Designing a minibinder against the ATP-PPase domain of GMP synthase

A phenylalanine, one helical turn from another, is the landmark of this site on the ATP-PPase domain of glutamine-hydrolyzing GMP synthase from Campylobacter jejuni subsp. doylei. Near it lie leucine-rich strands and loops bearing charged side chains. The binder is a helical protein of 64 residues. All structures and outcomes here are computed by a prediction model, and real binding may differ.

Target sequence: WNMGSFAKTQAEKIREEVGNDKVLCAVSGGVDSSVVAALLASAIKEQVIVVFVDNGLLRSGEKEQVEFMFKNTLGIDLISIDASEIFLSRLANVRDPEQKRKIIGNTFIEIFEEEAKKHKDVKYLAQGTLYTDIIESSVVGASKTIKSHHNVGGLPEKINLKLIEPLKEIFKDEVRALGLELGLSKEVVYR

Starting binder sequence: MTAEEYKEKLEDLLNEDQKEAIFDFLEKKQSKYDDLTIVIIVVFMMVVFGVPSKNIQRFLDSLN

Backbone model:
Amino acid sequence: WNMGSFAKTQAEKIREEVGNDKVLCAVSGGVDSSVVAALLASAIKEQVIVVFVDNGLLRSGEKEQVEFMFKNTLGIDLISIDASEIFLSRLANVRDPEQKRKIIGNTFIEIFEEEAKKHKDVKYLAQGTLYTDIIESSVVGASKTIKSHHNVGGLPEKINLKLIEPLKEIFKDEVRALGLELGLSKEVVYR
Amino acid sequence: MTAEEYKEKLEDLLNEDQKEAIFDFLEKKQSKYDDLTIVIIVVFMMVVFGVPSKNIQRFLDSLN
């Protein structure tokens, strides 16, 4: 077993699951989301839509390294959204980690709203532990099954959107090794 | 779908802090977007605020 063989196996699984459908993937410079985006790009190329939100928290050169890798190694132009001024101004003088997290999340969503409405043909959302390292006890409904009182009228149209999690079965050290195999720099993988 | 209908599907999947953010979005902006866009945004909010992936999947399943 080696990381090159693992990367090929995961790419085949992705292609089997996704088929010809499109996948939306958001990247903010974290290692997990970058590896998910790189793996998807290697597997399904232009079927992945990679949205990079620059929140101004990356070190100098990291944005350019990610953009360069996607362009030159994977042949993908990122949809890059410069939100650095908004993020930094809203985070100024905020010390409470929970308030920082809320501001970051809400600001990301505001920036993403405009982009989200452009991708009505997407069938999958990729999740690669973007912001999911925050362990919250969200044990809601374990003792409450989903109520049977669903919307009586139903949706006017079916929403057939699915979550894809390419990295859910590997350890964090393996995520870093996969990133290096896919062409990510040590600066991206270890920061 | 209406904001209240989305809230019913999400009520048992979110903690109180997550409800605060996501329900406020739904009340203020649900009517501005189609259902697909709303679902995409809500799922990203769920990811950002640390909702477990099984609860995100339950939400998506409830829409089918």

Each trial mutates the working design, meaning the best-ranked binder so far.

1. S53F, in binder helix 4, ranks worse than the starting design. A small hydroxyl side chain becomes a bulky aromatic one, but neither binder is placed reliably on the target, so contacts cannot explain the drop.

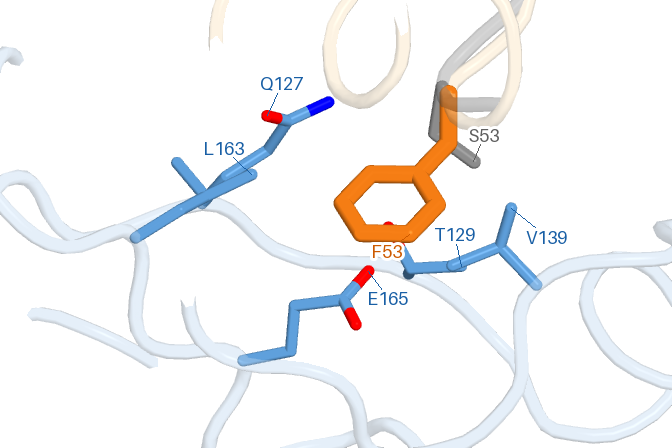
S53F near target Gln127, Thr129 and Glu165, with the old binder laid onto the new pose, the old side chain gray, the new one orange and target residues blue. Throughout, dashed lines are the polar contacts of just the one model drawn; the text goes by what most predictions agree on, which may be fewer bonds.

2. Together, K9N, Y33E, I56A and Q57I are predicted to diminish binding. They remove a positive charge from helix 1, make a loop aromatic acidic and rearrange the hydrophobic groups on helix 4. The binding mode remains uncertain, and no single mutation can be blamed.

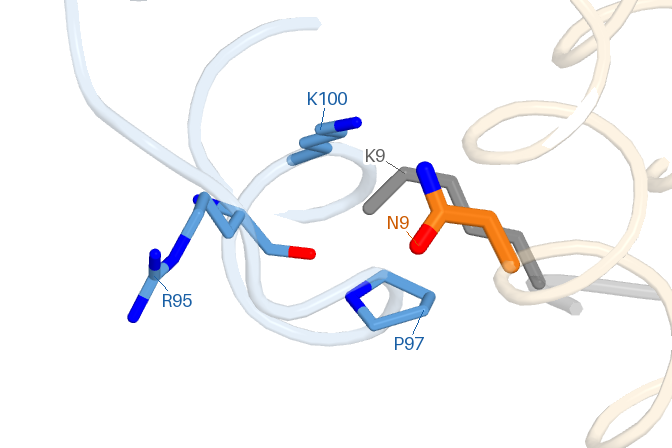
K9N near target Arg95, Pro97 and Lys100, with the old binder overlaid on the new pose.

3. With F49M, predicted affinity stays about the same. Exchanging a rigid ring for a flexible hydrophobic chain in helix 3 still gives the binder no well-defined position.

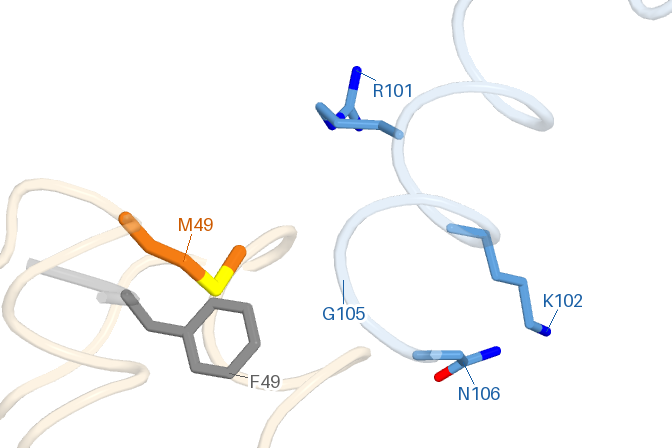
F49M with target Arg101, Lys102, Gly105 and Asn106.

4. The combination of D12S, V48F, P52S and R58D ranks about level with the working design. Despite changes in charge, bulk and loop flexibility, there are no dependable contacts to compare. The starting sequence remains the working design.

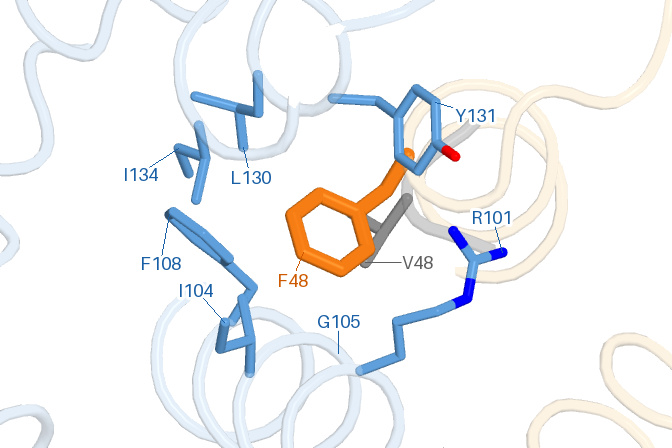
V48F among target Ile104, Phe108, Leu130 and Tyr131.

5. A variant carrying E5S, I41R, N55Q and L63V is expected to be a weaker binder. Arginine puts a charge into a hydrophobic stretch of helix 3, which may be costly, but the mutations come together and the placement is too uncertain to support that explanation.

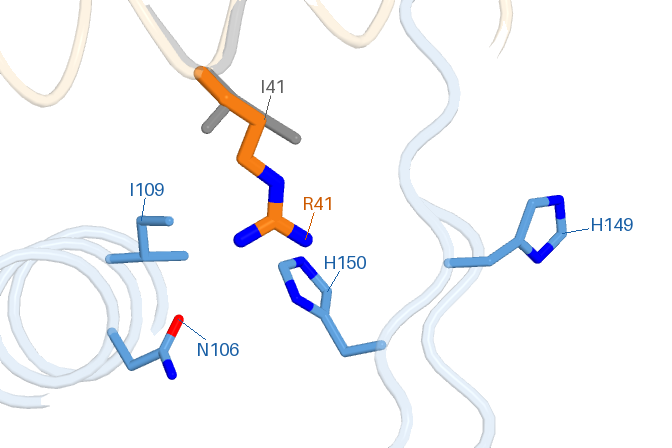
I41R near target Asn106, Ile109 and His150, with the old binder superimposed on the new pose.

6. A21I is predicted to boost binding greatly. The binder now takes up a well-defined position, with Ile21 of helix 2 resting against target Gly105 and Ile109. Glycine has no side chain and leaves a hollow on a helix surface, which isoleucine plausibly fills where alanine falls short. This variant becomes the working design.

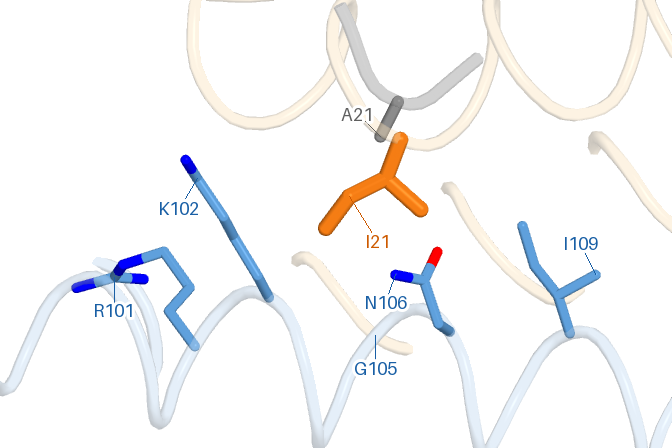
A21I with target Gly105, Asn106 and Ile109.

7. With D12Q, K29Y, Y33R and G50W, predicted affinity decreases sharply. Beforehand, binder Lys29 forms a salt bridge with target Glu113, while binder Tyr33 hydrogen-bonds to that glutamate and leans on target Lys117. Binder Asp12 only grazes the target, and Gly50 has no consistent partner. Afterward the binder has no reliable placement. Replacing these partners of Glu113 is a likely cause, though the trial does not isolate it.

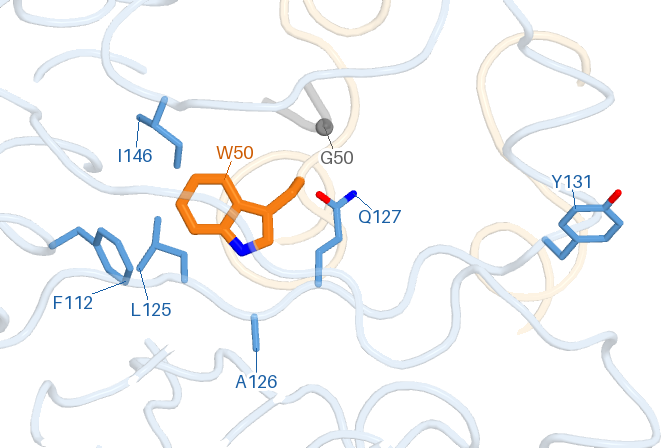
G50W with target Phe112, Leu125, Gln127 and Tyr131.

8. The set Q18D, D35V, I41D and S62T ranks far worse, and its binding mode is again undefined. In the working design, binder Ile41 sits against target Phe112, Glu113 and Ala116. Aspartate there would bury a negative charge beside an aromatic ring and another acid, making it the main suspect. The other mutations may contribute: binder Asp35 originally touches target Leu155, although Ser62 only brushes the target and Gln18 makes no lasting contact.

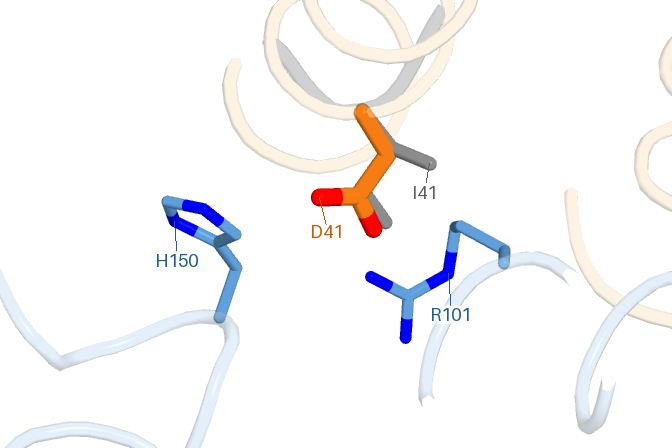
I41D near target Arg101 and His150, with the old binder laid onto the new pose.

9. V48W probably ranks worse. Binder Val48 lies against target Phe108 and Phe112, and tryptophan keeps those contacts while reaching target Ala26 and Ser28. Elsewhere, despite some gains, binder Ile21 parts from target Ile109, binder Ile41 moves from target Phe112 to Ile109, and binder Thr37 loses its hydrogen bond to target Lys120. The large ring may gain its reach by unseating other parts of the interface, and valine is retained.

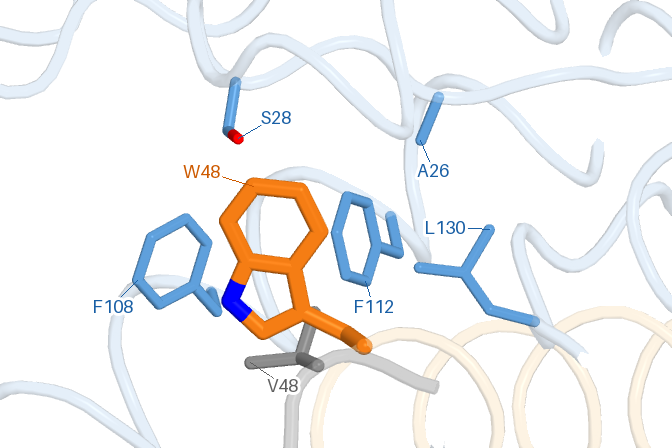
V48W among target Ala26, Ser28, Phe108 and Phe112.

10. Predicted affinity increases with L36H. The binder's leucine, early in helix 3, touches target Lys120 and Leu161. Histidine preserves these contacts, also meets target Val122 and hydrogen-bonds to its backbone. The gain may come from a side chain that both packs and satisfies a polar backbone group in this loop, though other contacts shift as well. L36H joins A21I in the working design.

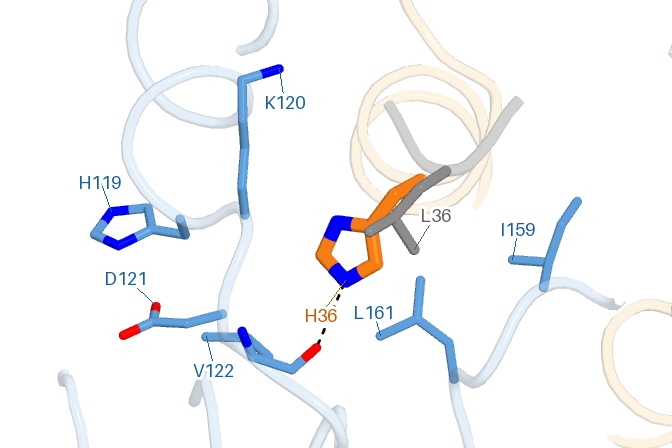
L36H with target Lys120, Val122 and Leu161.

11. D17G leaves predicted affinity essentially unchanged. Binder Asp17 forms a salt bridge with target Arg101 but also lies near the negatively charged target Glu98. Glycine gives up both attraction and repulsion, and its backbone hydrogen-bonds to Arg101 as the binder shifts. These effects may cancel, and the working design stays as it is.

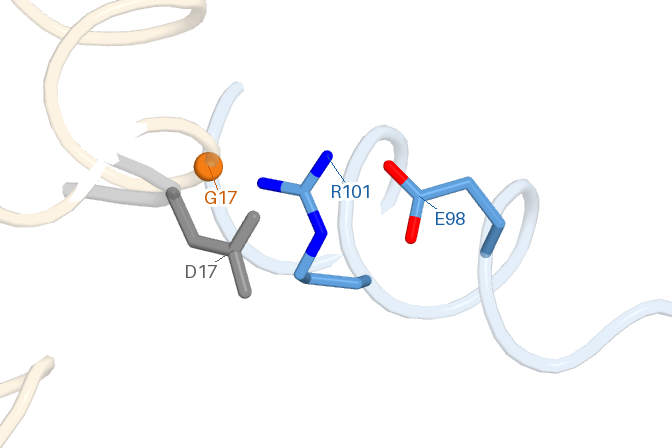
D17G with target Glu98 and Arg101.

12. Combining D17G, F44L, V47Q and F49L is expected to give a stronger binder. Where binder Val47 scarcely reaches target Gln127, glutamine lies against it and hydrogen-bonds both to it and to the backbone of target Ala126. Binder Leu44 keeps the former ring's contact with target Phe112 but gives up Leu24 and Ala26, while binder Ile40 moves from target Leu24 to Leu125 and Leu161. Binder Gly17 just grazes target Arg101, and position 49 has no steady partner before or after. The new hydrogen bonds are an appealing explanation, but V47Q is not tested alone. All four mutations are carried forward.

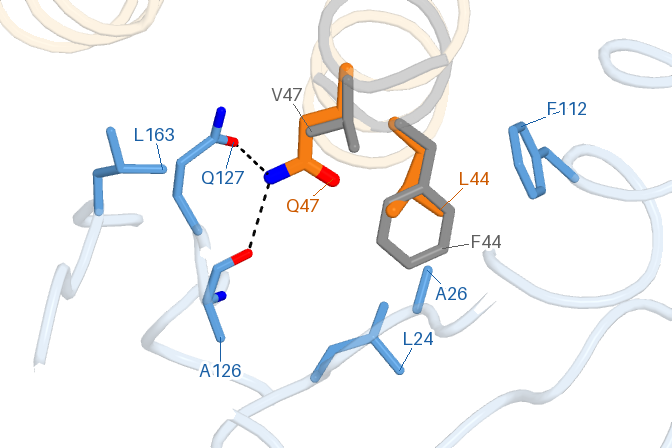
F44L and V47Q with target Leu24, Ala26, Phe112, Ala126 and Gln127.

13. D34E ranks about the same as the working design. Either acid in this binder loop forms a salt bridge with target Lys120, suggesting that side-chain length matters little here. An added salt bridge between binder Asp35 and target Lys158 brings no clear advantage, so Asp34 stays.

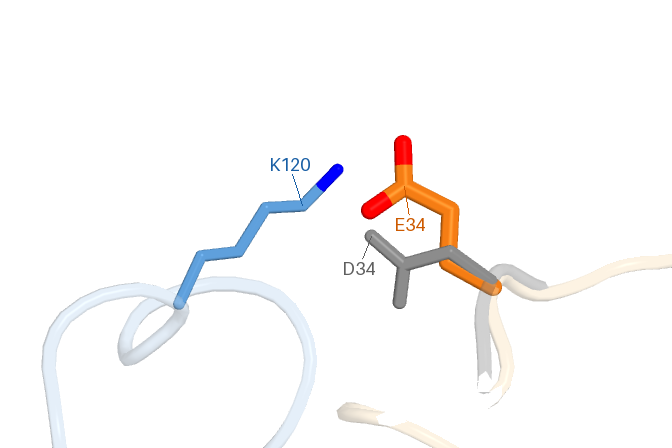
D34E with target Lys120.

14. H36Q, L44A, M45L and R58E are together predicted to diminish binding greatly. Binder Gln36 keeps the hydrogen bond to the backbone of target Val122, and binder position 58 trades contact with target Ile146 for a salt bridge to Lys144. In the center, binder Met45 spans target Gly105, Phe108, Ile109 and Phe112, whereas leucine reaches neither phenylalanine. Binder Ala44 touches those rings but offers little bulk. Thinner packing over the aromatic patch plausibly outweighs the new polar contacts, though the individual effects cannot be separated.

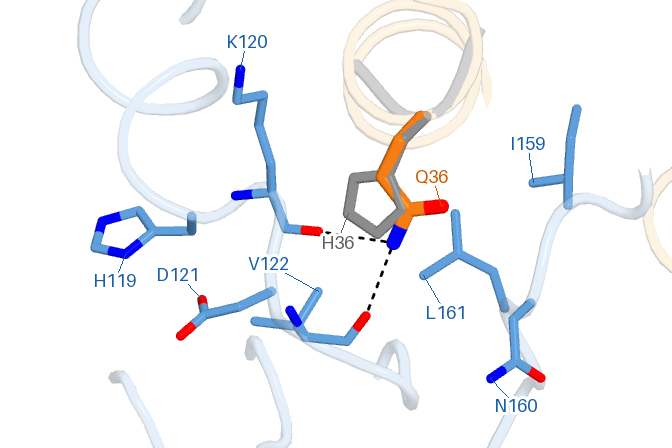
H36Q with target Lys120, Asp121, Val122 and Leu161.

15. L63V is expected to bind about as well as the working design. Leucine and valine both rest on target Ile159, so this position near the binder's C-terminus appears to accept either hydrophobic side chain. Leu63 is kept.

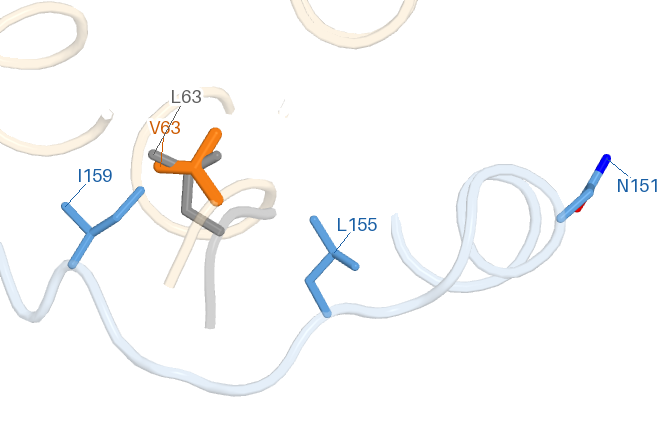
L63V with target Asn151, Leu155 and Ile159.

16. After V43A, predicted affinity is much the same. Binder Val43 sits against target Leu125, which alanine hardly reaches. Nearby contacts with target Leu125 and Leu161 are also lost, while binder Asn15 gains hydrogen bonds to target Ser137 and the backbone of Ser138. The gains may offset the losses, and the mutation is not adopted.

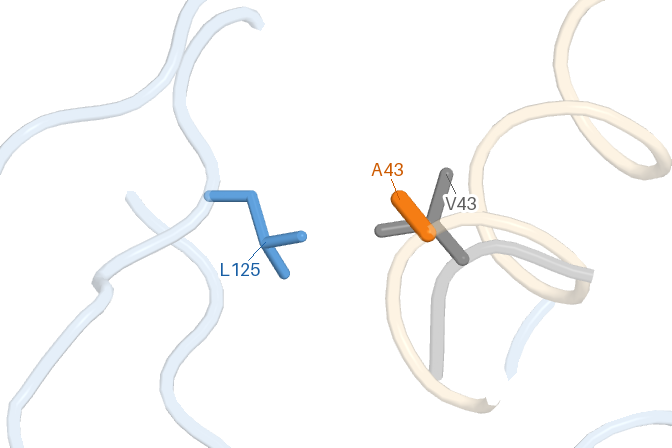
V43A with target Leu125.

The best design overall comes from trial 12. It carries D17G, A21I, L36H, F44L, V47Q and F49L, ranks far better than the start and has a confidently predicted interface.

Final binder sequence: MTAEEYKEKLEDLLNEGQKEIIFDFLEKKQSKYDDHTIVIIVVLMMQVLGVPSKNIQRFLDSLN

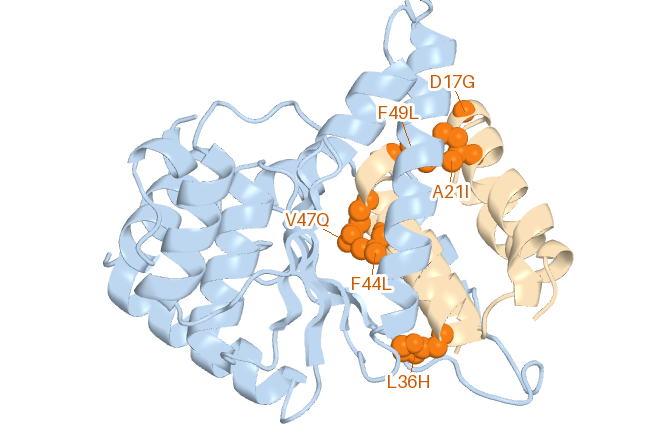
The whole final complex, with the target pale blue, the binder pale orange and the side chains that differ from the start as orange spheres.

The predictions favor a binder that covers the target's helical face of Gly105, Phe108, Ile109, Phe112 and Ala116 with well-fitted hydrophobic side chains. Isoleucine at binder position 21, opposite the glycine, has the clearest support from a single mutation. Helix 3 supplies most of the remaining cover through Ile40, Ile41, Leu44, Met45 and Val48, with the long, unbranched methionine reaching across the patch. In helix 4, Ile56 and Leu60 extend the packing to target Leu163.

Around this center, the predictions favor polar side chains with specific partners. Binder His36 hydrogen-bonds to the backbone of target Val122 and improves the ranking on its own. Binder Gln47 pairs with target Ala126 and Gln127, though its support comes only from a group of mutations. Binder Lys29 and Tyr33 hold target Glu113, and either acid at binder position 34 can meet target Lys120. Binder positions 17, 43 and 63 tolerate the smaller residues tried.

Tryptophan at binder position 48 is probably best avoided. The combined mutations also argue, less directly, against placing a charge at binder position 41, trimming the reach of positions 44 and 45 together, or replacing the polar partners of target Glu113.